# Shaping a nanobody's interface with desulfoferrodoxin

The starting design is a 121-residue nanobody modelled against desulfoferrodoxin from Clostridium. All structures and outcomes here come from prediction, not measurement, and real binding may differ.

Target sequence: MNNDLSIYVSKNSGTAVLLLQGNGTDLTCGSEPMAKIVANTTDAAQEKHVPHITKNGNNIDVSVGSVEHPMTPEHFIEWIILVSGDRLEMAKLTPDMKPRAQFHNVTSGTVYAYCNLHSLWKADI

Starting nanobody: QVQLVESGGGLVQAGGSLRLSCAASGFIPRILAMAWYRQAPGKEREWVAAIDDLGNRKRYADSVKGRFTISRDNAKNTVYLQMNSLKPEDTAVYYCNVWIQGPNLNDEKYWGQGTQVTVSA

Predicted structure:
């Protein structure tokens, strides 16, 4: 499925990368191997983390999640990414924003959200 | 139940230094993040600094960058705020904040009662 998002992280530094192509098995951050994160596998509240997607004409409105996630400098949704066919679009968030994004002209795809404490979560459109 | 006790506040001259401590006690399953906030009279509580569970990712408000340093001692469940080059505008009650993953997988946020920092001109 072309909607996969390959994110690798360093647990020690918090560095995150998006792998655009190739094999991520040899990625390191300094001497630390980076690990691929898998969406929807962290032991945390699903209703606050799984993206809640509402269709709005030709657009989608995304909130994270069906119960609003905190947005504080120590605990927040850092970004929301849409993957739809050959398109990737990112809403980068800061703690003074709501954990929401709108994506235009979207009929199908997968929405990802990243929590700085609880990692990666996704939902299909 | 988690209890947070701040200490290290006091009166200091401008340009001086203070070190705040916040010790967490009680049943503490997993601390996800620790932070310092402050509230000056007549102002809203504002974020100052944060540190993650491993102590590697540290973040600071622009107003304190280069002057304040957050650190933690995981063996003591304690977070510290080293405040250098203090200014009168740093005068506030400083609060410790801790996020804990509770037994039902809900994030639980705890606050201390605060410690007063007063910086005289």
């Amino acid at each position: 499925m072309n909607n996969d998002l390959s994110i690798y992280v360093s647990k020690n530094s918090g560095t995150a990368v998006l792998l655009l192509q190739g094999n991520g098995t040899d990625l390191t951050c300094g001497s630390e191997p980076m690990a691929k994160i898998v969406a929807n596998t962290t032991d945390a509240a699903q209703e606050k983390h799984v993206p809640h997607i509402t269709k709005n004409g030709n657009n989608i409105d995304v909130s994270v999640g069906s119960v609003e996630h905190p947005m504080t400098p120590e605990h927040f949704i850092e970004w929301i990414i849409l993957v739809s066919g050959d398109r990737l679009e990112m809403a980068k968030l800061t703690p003074d924003m709501k954990p929401r994004a709108q994506f235009h002209n979207v009929t199908s795809g997968t929405v990802y959200a990243y929590c700085n404490l609880h990692s990666l979560w996704k939902a299909d459109i | 139940q988690v209890q947070l006790v701040e200490s290290g506040g006091g009166l200091v001259q401008a340009g001086g230094s203070l070190r705040l401590s916040c010790a967490a006690s009680g049943f503490i399953p997993r601390i996800l993040a620790m932070a310092w906030y402050r509230q000056a009279p007549g102002k809203e509580r504002e974020w100052v600094a944060a540190i993650d569970d491993l102590g590697n990712r540290k973040r600071y408000a622009d107003s304190v960058k280069g002057r304040f340093t957050i650190s933690r001692d995981n063996a003591k469940n304690t977070v510290y705020l080293q405040m250098n080059s203090l200014k009168p505008e740093d005068t506030a009650v400083y609060y410790c904040n801790v996020w804990i993953q509770g037994p039902n997988l809900n994030d639980e946020k705890y606050w201390g009662q605060g410690t007063q920092v007063t910086v005289s001109a």

Numbering runs sequentially along each chain, without an antibody numbering scheme.

The nanobody sits mainly on the target's loops. Its Tyr37 and Trp99 hydrogen-bond to target Glu74, while its Trp47 and Arg59 meet target Pro73. In the CDR2 loop, Arg57 forms a salt bridge with target Glu78. CDR1 rests against target Leu117, and CDR3 reaches target Asp43, Ala44 and His75.

Each variant is made from the best design so far and compared with it. Replacements always refer to the nanobody.

## CDR2 beside the target's Asn116 and Asn12

Does the D52E variant show enhanced predicted affinity over the starting design?

Result: Yes, enhanced in the model. Asp52 has no steady contact, whereas Glu52 hydrogen-bonds to target Asn116 and nestles against it and Leu117. The extra methylene probably supplies the reach, outweighing the nearby negative charge of target Glu78. D52E is carried forward.

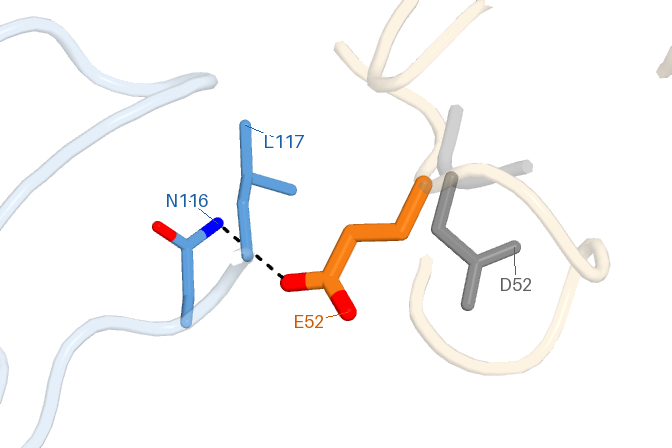
D52E beside target Asn116 and Leu117, with the old side chain gray, the new one orange and target residues blue. In every panel, a dashed line is a polar contact in that particular model; the text goes by what most predictions agree on, which may be fewer bonds.

How would N56G change the modelled interaction?

Result: It likely wouldn't change its strength. Asn56 in CDR2 lies against target Asn12 and Ser13, while glycine only grazes Lys11 and Asn12. The nanobody's Arg57 also loses contact with target Gly14. These contacts seem to contribute little, and Asn56 stays.

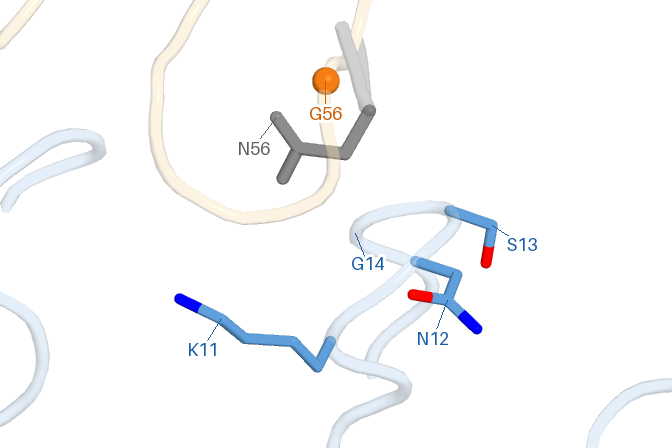
N56G with target Lys11, Asn12, Ser13 and Gly14.

## The surface around the target's Glu74

Would W99G be expected to give me a better binder than I have now?

Result: No, a far worse binder is predicted. Trp99 in CDR3 covers target Pro70, Glu74 and His75 and hydrogen-bonds to Glu74. Glycine merely brushes target Leu117, and the nanobody shifts its pose. The indole, offering both a broad surface and a hydrogen-bond donor, appears to anchor the complex, so it is retained.

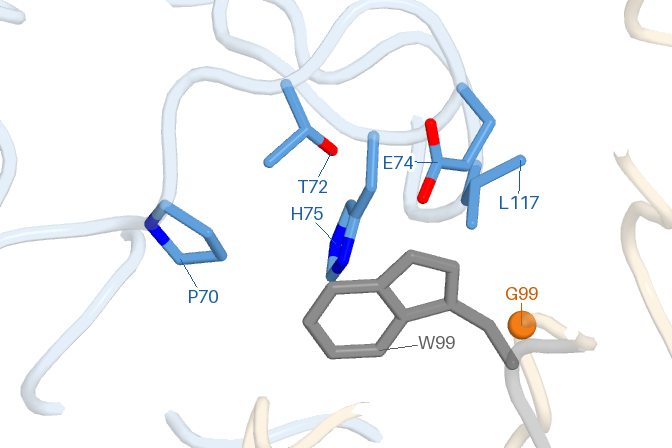
W99G with target Pro70, Thr72, Glu74, His75 and Leu117.

Is predicted binding preserved in the variant combining P29K and A50V?

Result: Preserved and improved, by prediction. Position 29 in CDR1 has no steady contact as proline or lysine. Val50 in CDR2 meets target Glu74, as alanine does, but with more bulk. Nearby, the nanobody's Leu54 gains contact with target Ser119, and its Gly55 forms backbone hydrogen bonds with target Ser13 and Gly14. Its Ala33 and Ala35 lose target Glu74, and its Asp107 loses contact with target His75. CDR2 may be better seated, though neither replacement can be credited alone. Both are carried forward.

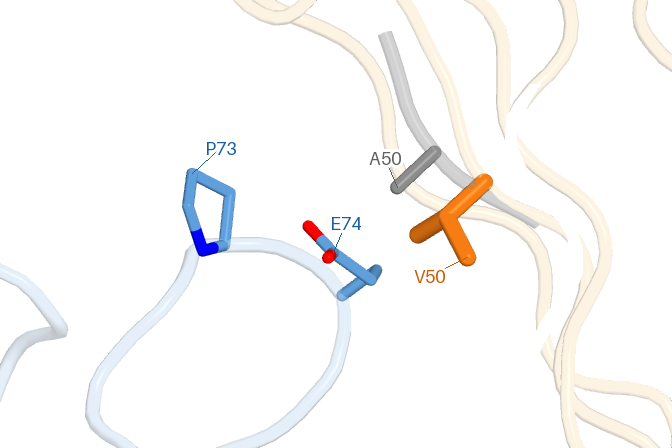
A50V with target Pro73 and Glu74.

## CDR3 near the target's His118 and Asp43

What's the predicted verdict on D107E?

Result: Unfavourable, with much weaker binding expected. Asp107 hydrogen-bonds to target His118 in the best design so far. Glu107 keeps that bond and adds close contact, but the nanobody's Gln101 loses its bond to the backbone of target Asp43. The longer side chain may disturb CDR3, although the contacts hardly explain so large a drop. Asp107 stays.

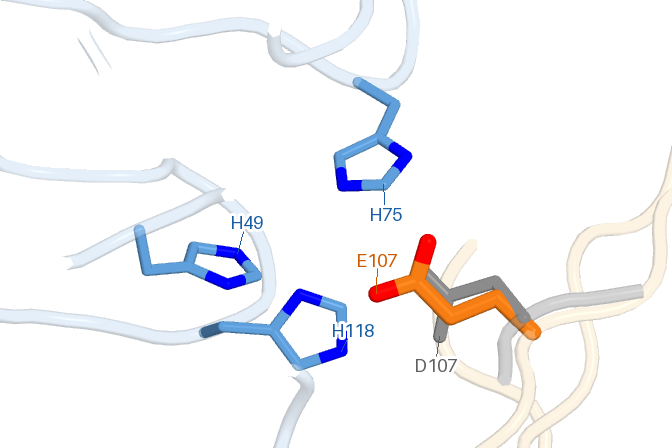
D107E with target His49, His75 and His118.

What binding consequence is predicted for L105A?

Result: Reduced binding in the model. Alanine still touches target Asp43 and Ala44, as leucine does. Elsewhere, Gln101 loses its bond to target Asp43 and Arg57 leaves target Gly14, while Leu54 gains target Leu117. The cost may come from these indirect adjustments rather than from side-chain size itself. Leu105 is kept.

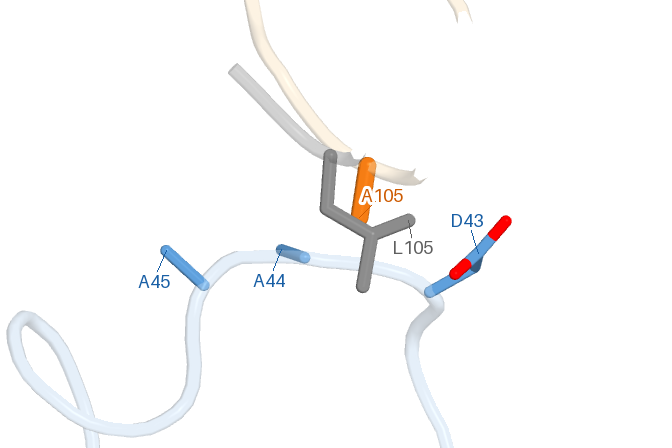
L105A with target Asp43, Ala44 and Ala45.

## CDR2 from the target's Val9 to Glu78

Does the G55Y variant show enhanced predicted affinity over the best design so far?

Result: Yes, the model finds it enhanced. Tyr55 keeps glycine's backbone hydrogen bonds with target Ser13 and Gly14, and lays its ring against Val9, Lys11 and Gly14. The neighbouring Leu54 gains contact with target Leu117. The ring probably buries nonpolar surface that glycine leaves exposed, including the hydrocarbon stem of the lysine. G55Y is carried forward.

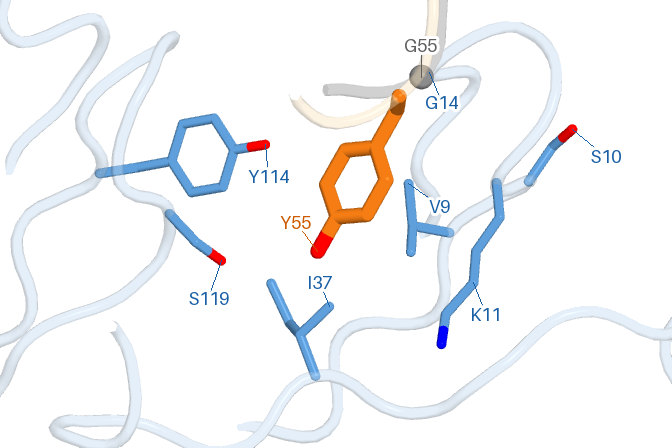
G55Y with target Val9, Ser10, Lys11, Gly14, Ile37, Tyr114 and Ser119.

How would R59Y change the modelled interaction?

Result: It would be expected to weaken it. Arg59 hydrogen-bonds to the backbone of target Pro73, whereas tyrosine only skims target Glu78. The nanobody's Glu52 also loses its hold on target Asn116, though Val50 gains contact with target Pro73. A long, flexible donor seems to suit this spot better than a rigid ring, and Arg59 stays.

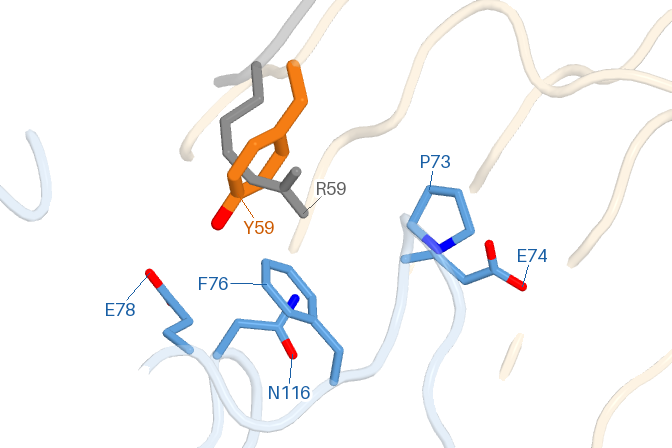
R59Y with target Pro73, Glu74, Phe76, Glu78 and Asn116.

Would Y55F be expected to give me a better binder?

Result: No, an equivalent one is predicted. Phenylalanine keeps the backbone bonds and the contacts with target Val9 and Lys11, trading side-chain contact with Gly14 for Ile37. The nanobody's Asn56 gains contacts with target Lys11 and Asn12. This suggests that the ring matters and the hydroxyl is dispensable. Tyr55 remains.

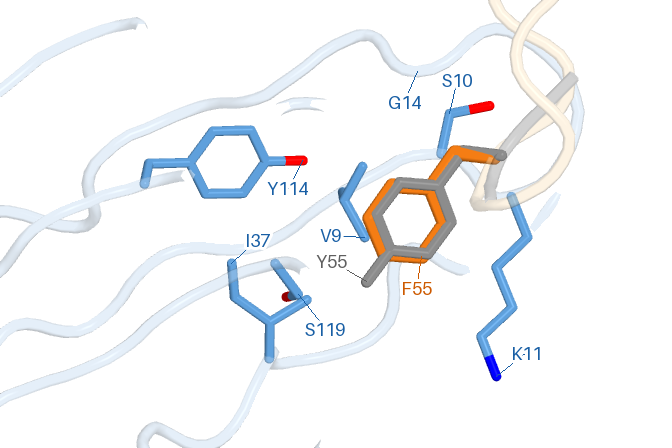
Y55F with target Val9, Ser10, Lys11, Gly14, Ile37, Tyr114 and Ser119.

## Contacts shared across CDR2 and CDR3

Is predicted binding preserved with L54G and Q101L together?

Result: No, the model has it greatly reduced. Leu54 rests on target Leu117 and Ser119, while glycine makes only glancing contact with Lys11. Leu101 has no side-chain donor to replace the bond from Gln101 to the backbone of target Asp43. New contacts from the nanobody's Leu32 and Asp107 to target His118 evidently fail to compensate. Either replacement, or both, could be responsible, and neither is kept.

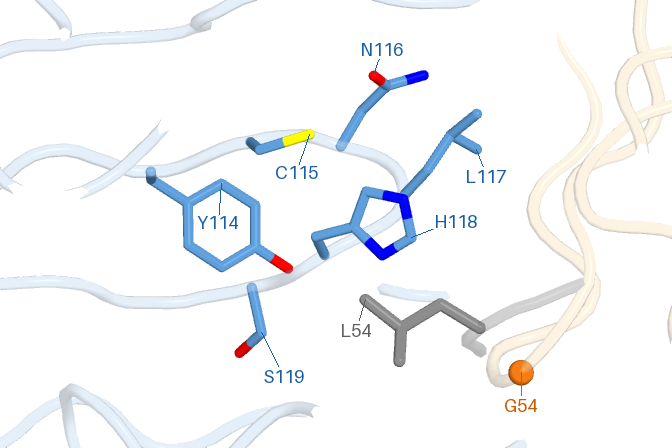
L54G with target Tyr114, Cys115, Asn116, Leu117, His118 and Ser119.

What's the predicted verdict on R57E?

Result: Strongly unfavourable, with much weaker binding expected. Arg57 lies along target Ser13 and Gly14 and pairs with Glu78. Glutamate gives up those contacts and sets a negative charge beside Glu78, which is already close to the nanobody's Glu52. Turning attraction into repulsion is the likely cause, so Arg57 stays.

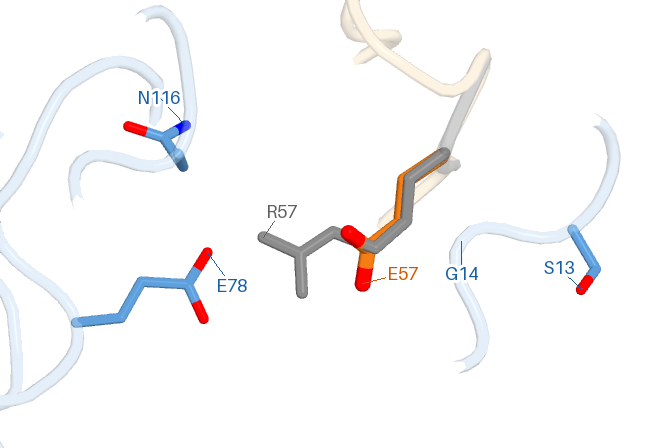
R57E with target Ser13, Gly14, Glu78 and Asn116.

What binding consequence is predicted for E52N?

Result: Reduced binding, according to the model. Asparagine removes the like-charge pairing with target Glu78, still touches Leu117 and bonds to the backbone of Asn116. However, it fits less closely against Asn116, and the nanobody's Tyr55 loses both backbone bonds. Since aspartate is also short and also trails glutamate, reach seems to matter more than charge here. Glu52 stays.

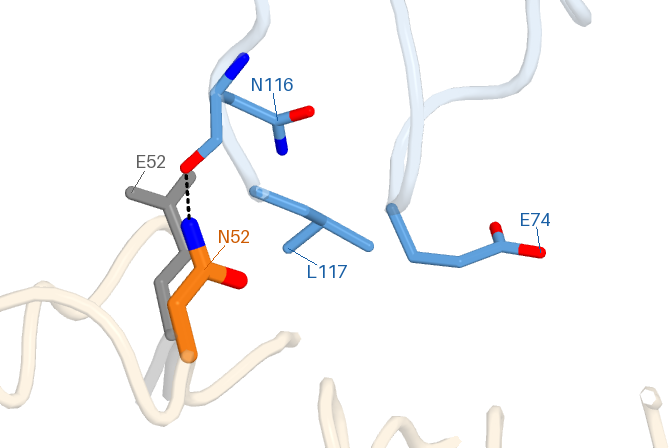
E52N with target Glu74, Asn116 and Leu117.

## The CDR2 tip and its partners

Does the N56T variant show enhanced predicted affinity?

Result: No, comparable in the model. Asn56 now only brushes target Lys11, Asn12 and Ser13, and threonine just grazes Asn12. As with glycine, there appears to be little to gain or lose at this edge. The best design so far is unchanged.

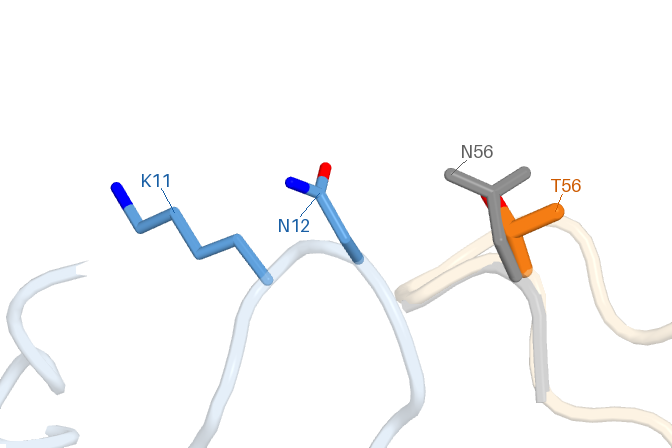
N56T with target Lys11 and Asn12.

How would E52W with Y55R change the modelled interaction?

Result: It would be expected to weaken it greatly. Trp52 contacts target Glu74 and bonds to its backbone, abandoning Asn116 and Leu117. Arg55 meets target Asn12, without tyrosine's ring contacts or backbone bonds. The nanobody's Leu54 also loses target Leu117 and Ser119. CDR2 seems to be unseated, but the two effects cannot be separated. Neither replacement is kept.

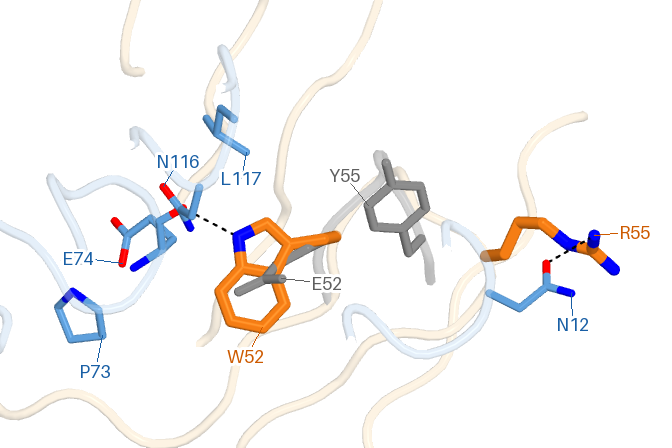
Y55R and E52W, with the old binder laid onto the new pose, beside target Asn12, Pro73, Glu74, Asn116 and Leu117.

Would Y55F with N56D be expected to give me a better binder?

Result: No, the prediction is an equivalent binder. Phe55 retains tyrosine's contacts and adds target Ile37. Asp56, like asparagine, only skirts target Lys11, Asn12 and Ser13, and forms no salt bridge with the lysine. Position 56 again looks tolerant, and the pair is not adopted.

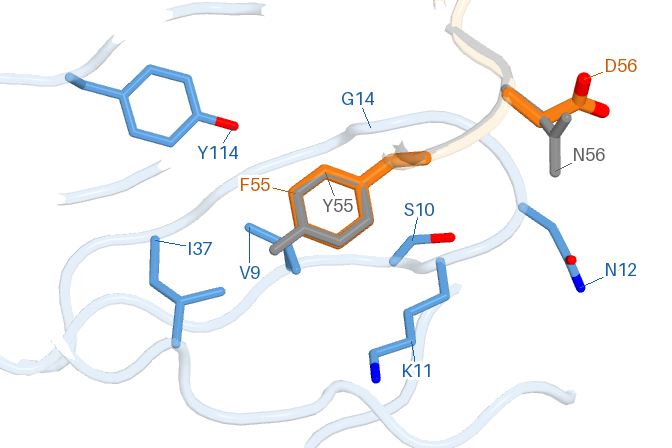
Y55F and N56D with target Val9, Ser10, Lys11, Asn12, Gly14, Ile37 and Tyr114.

Is predicted binding preserved with Y55F and L105G?

Result: Yes, essentially preserved in the model. Phe55 again keeps tyrosine's contacts and adds target Ile37. Gly105 gives up leucine's contacts with target Asp43 and Ala44 but makes a backbone hydrogen bond with Ala45. The nanobody's Asn56 and Asp107 also gain bonds, to target Lys11 and His118 respectively. These gains may offset the missing side chain, so the drop with alanine need not mean that position 105 requires bulk. The pair is not carried forward.

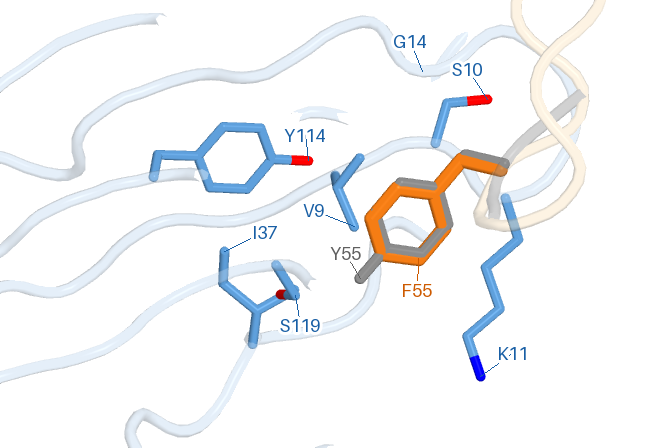
Y55F with target Val9, Ser10, Lys11, Gly14, Ile37, Tyr114 and Ser119.

What's the predicted verdict on L54M with Y55F?

Result: Neutral, with modelled binding about unchanged. Met54 keeps leucine's contact with target Ser119 and exchanges Leu117 for His118. Phe55 holds the backbone bonds and meets target Val9, Lys11 and Ile37. Another sizeable nonpolar side chain apparently serves at position 54, at least beside phenylalanine. Leu54 and Tyr55 remain.

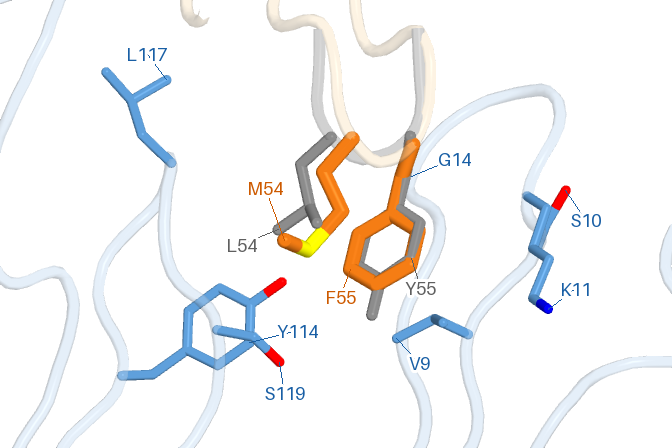
Y55F and L54M with target Val9, Ser10, Lys11, Gly14, Tyr114, Leu117 and Ser119.

## The interface as a whole

The best design overall carries P29K, A50V, D52E and G55Y. It is predicted to bind far better than the starting nanobody, and its interface is modelled with confidence.

Final nanobody: QVQLVESGGGLVQAGGSLRLSCAASGFIKRILAMAWYRQAPGKEREWVAVIEDLYNRKRYADSVKGRFTISRDNAKNTVYLQMNSLKPEDTAVYYCNVWIQGPNLNDEKYWGQGTQVTVSA

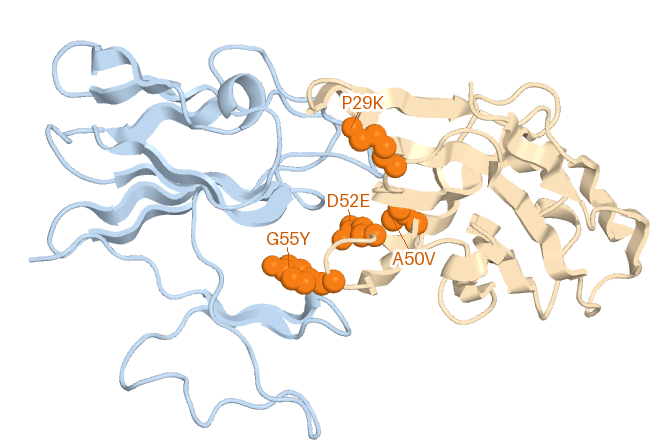
The final complex, with the target pale blue, the binder pale orange and side chains that differ from the start as orange spheres.

The predictions favour a binder that surrounds target Glu74, with Trp99 providing a large ring and a hydrogen bond. The nanobody's Tyr37, Trp47 and Val50 line the same region, though none is tested alone.

In CDR2, they favour glutamate at 52 to reach target Asn116, and tyrosine or phenylalanine at 55 to cover target Val9 and Lys11 while keeping the backbone bonds. Arginine suits 57, opposite target Glu78, and 59, opposite the backbone of target Pro73. Leucine or methionine at 54 and glutamine at 101 look worth keeping, on evidence from paired replacements only. Position 56 tolerates each small or polar residue tried.

The predictions argue against removing the ring at 99, placing an acid at 57, shortening 52 or putting tyrosine at 59. They also disfavour glutamate at 107 and alanine at 105, both of which coincide with loss of the bond from Gln101 to target Asp43, and the pairs L54G with Q101L and E52W with Y55R.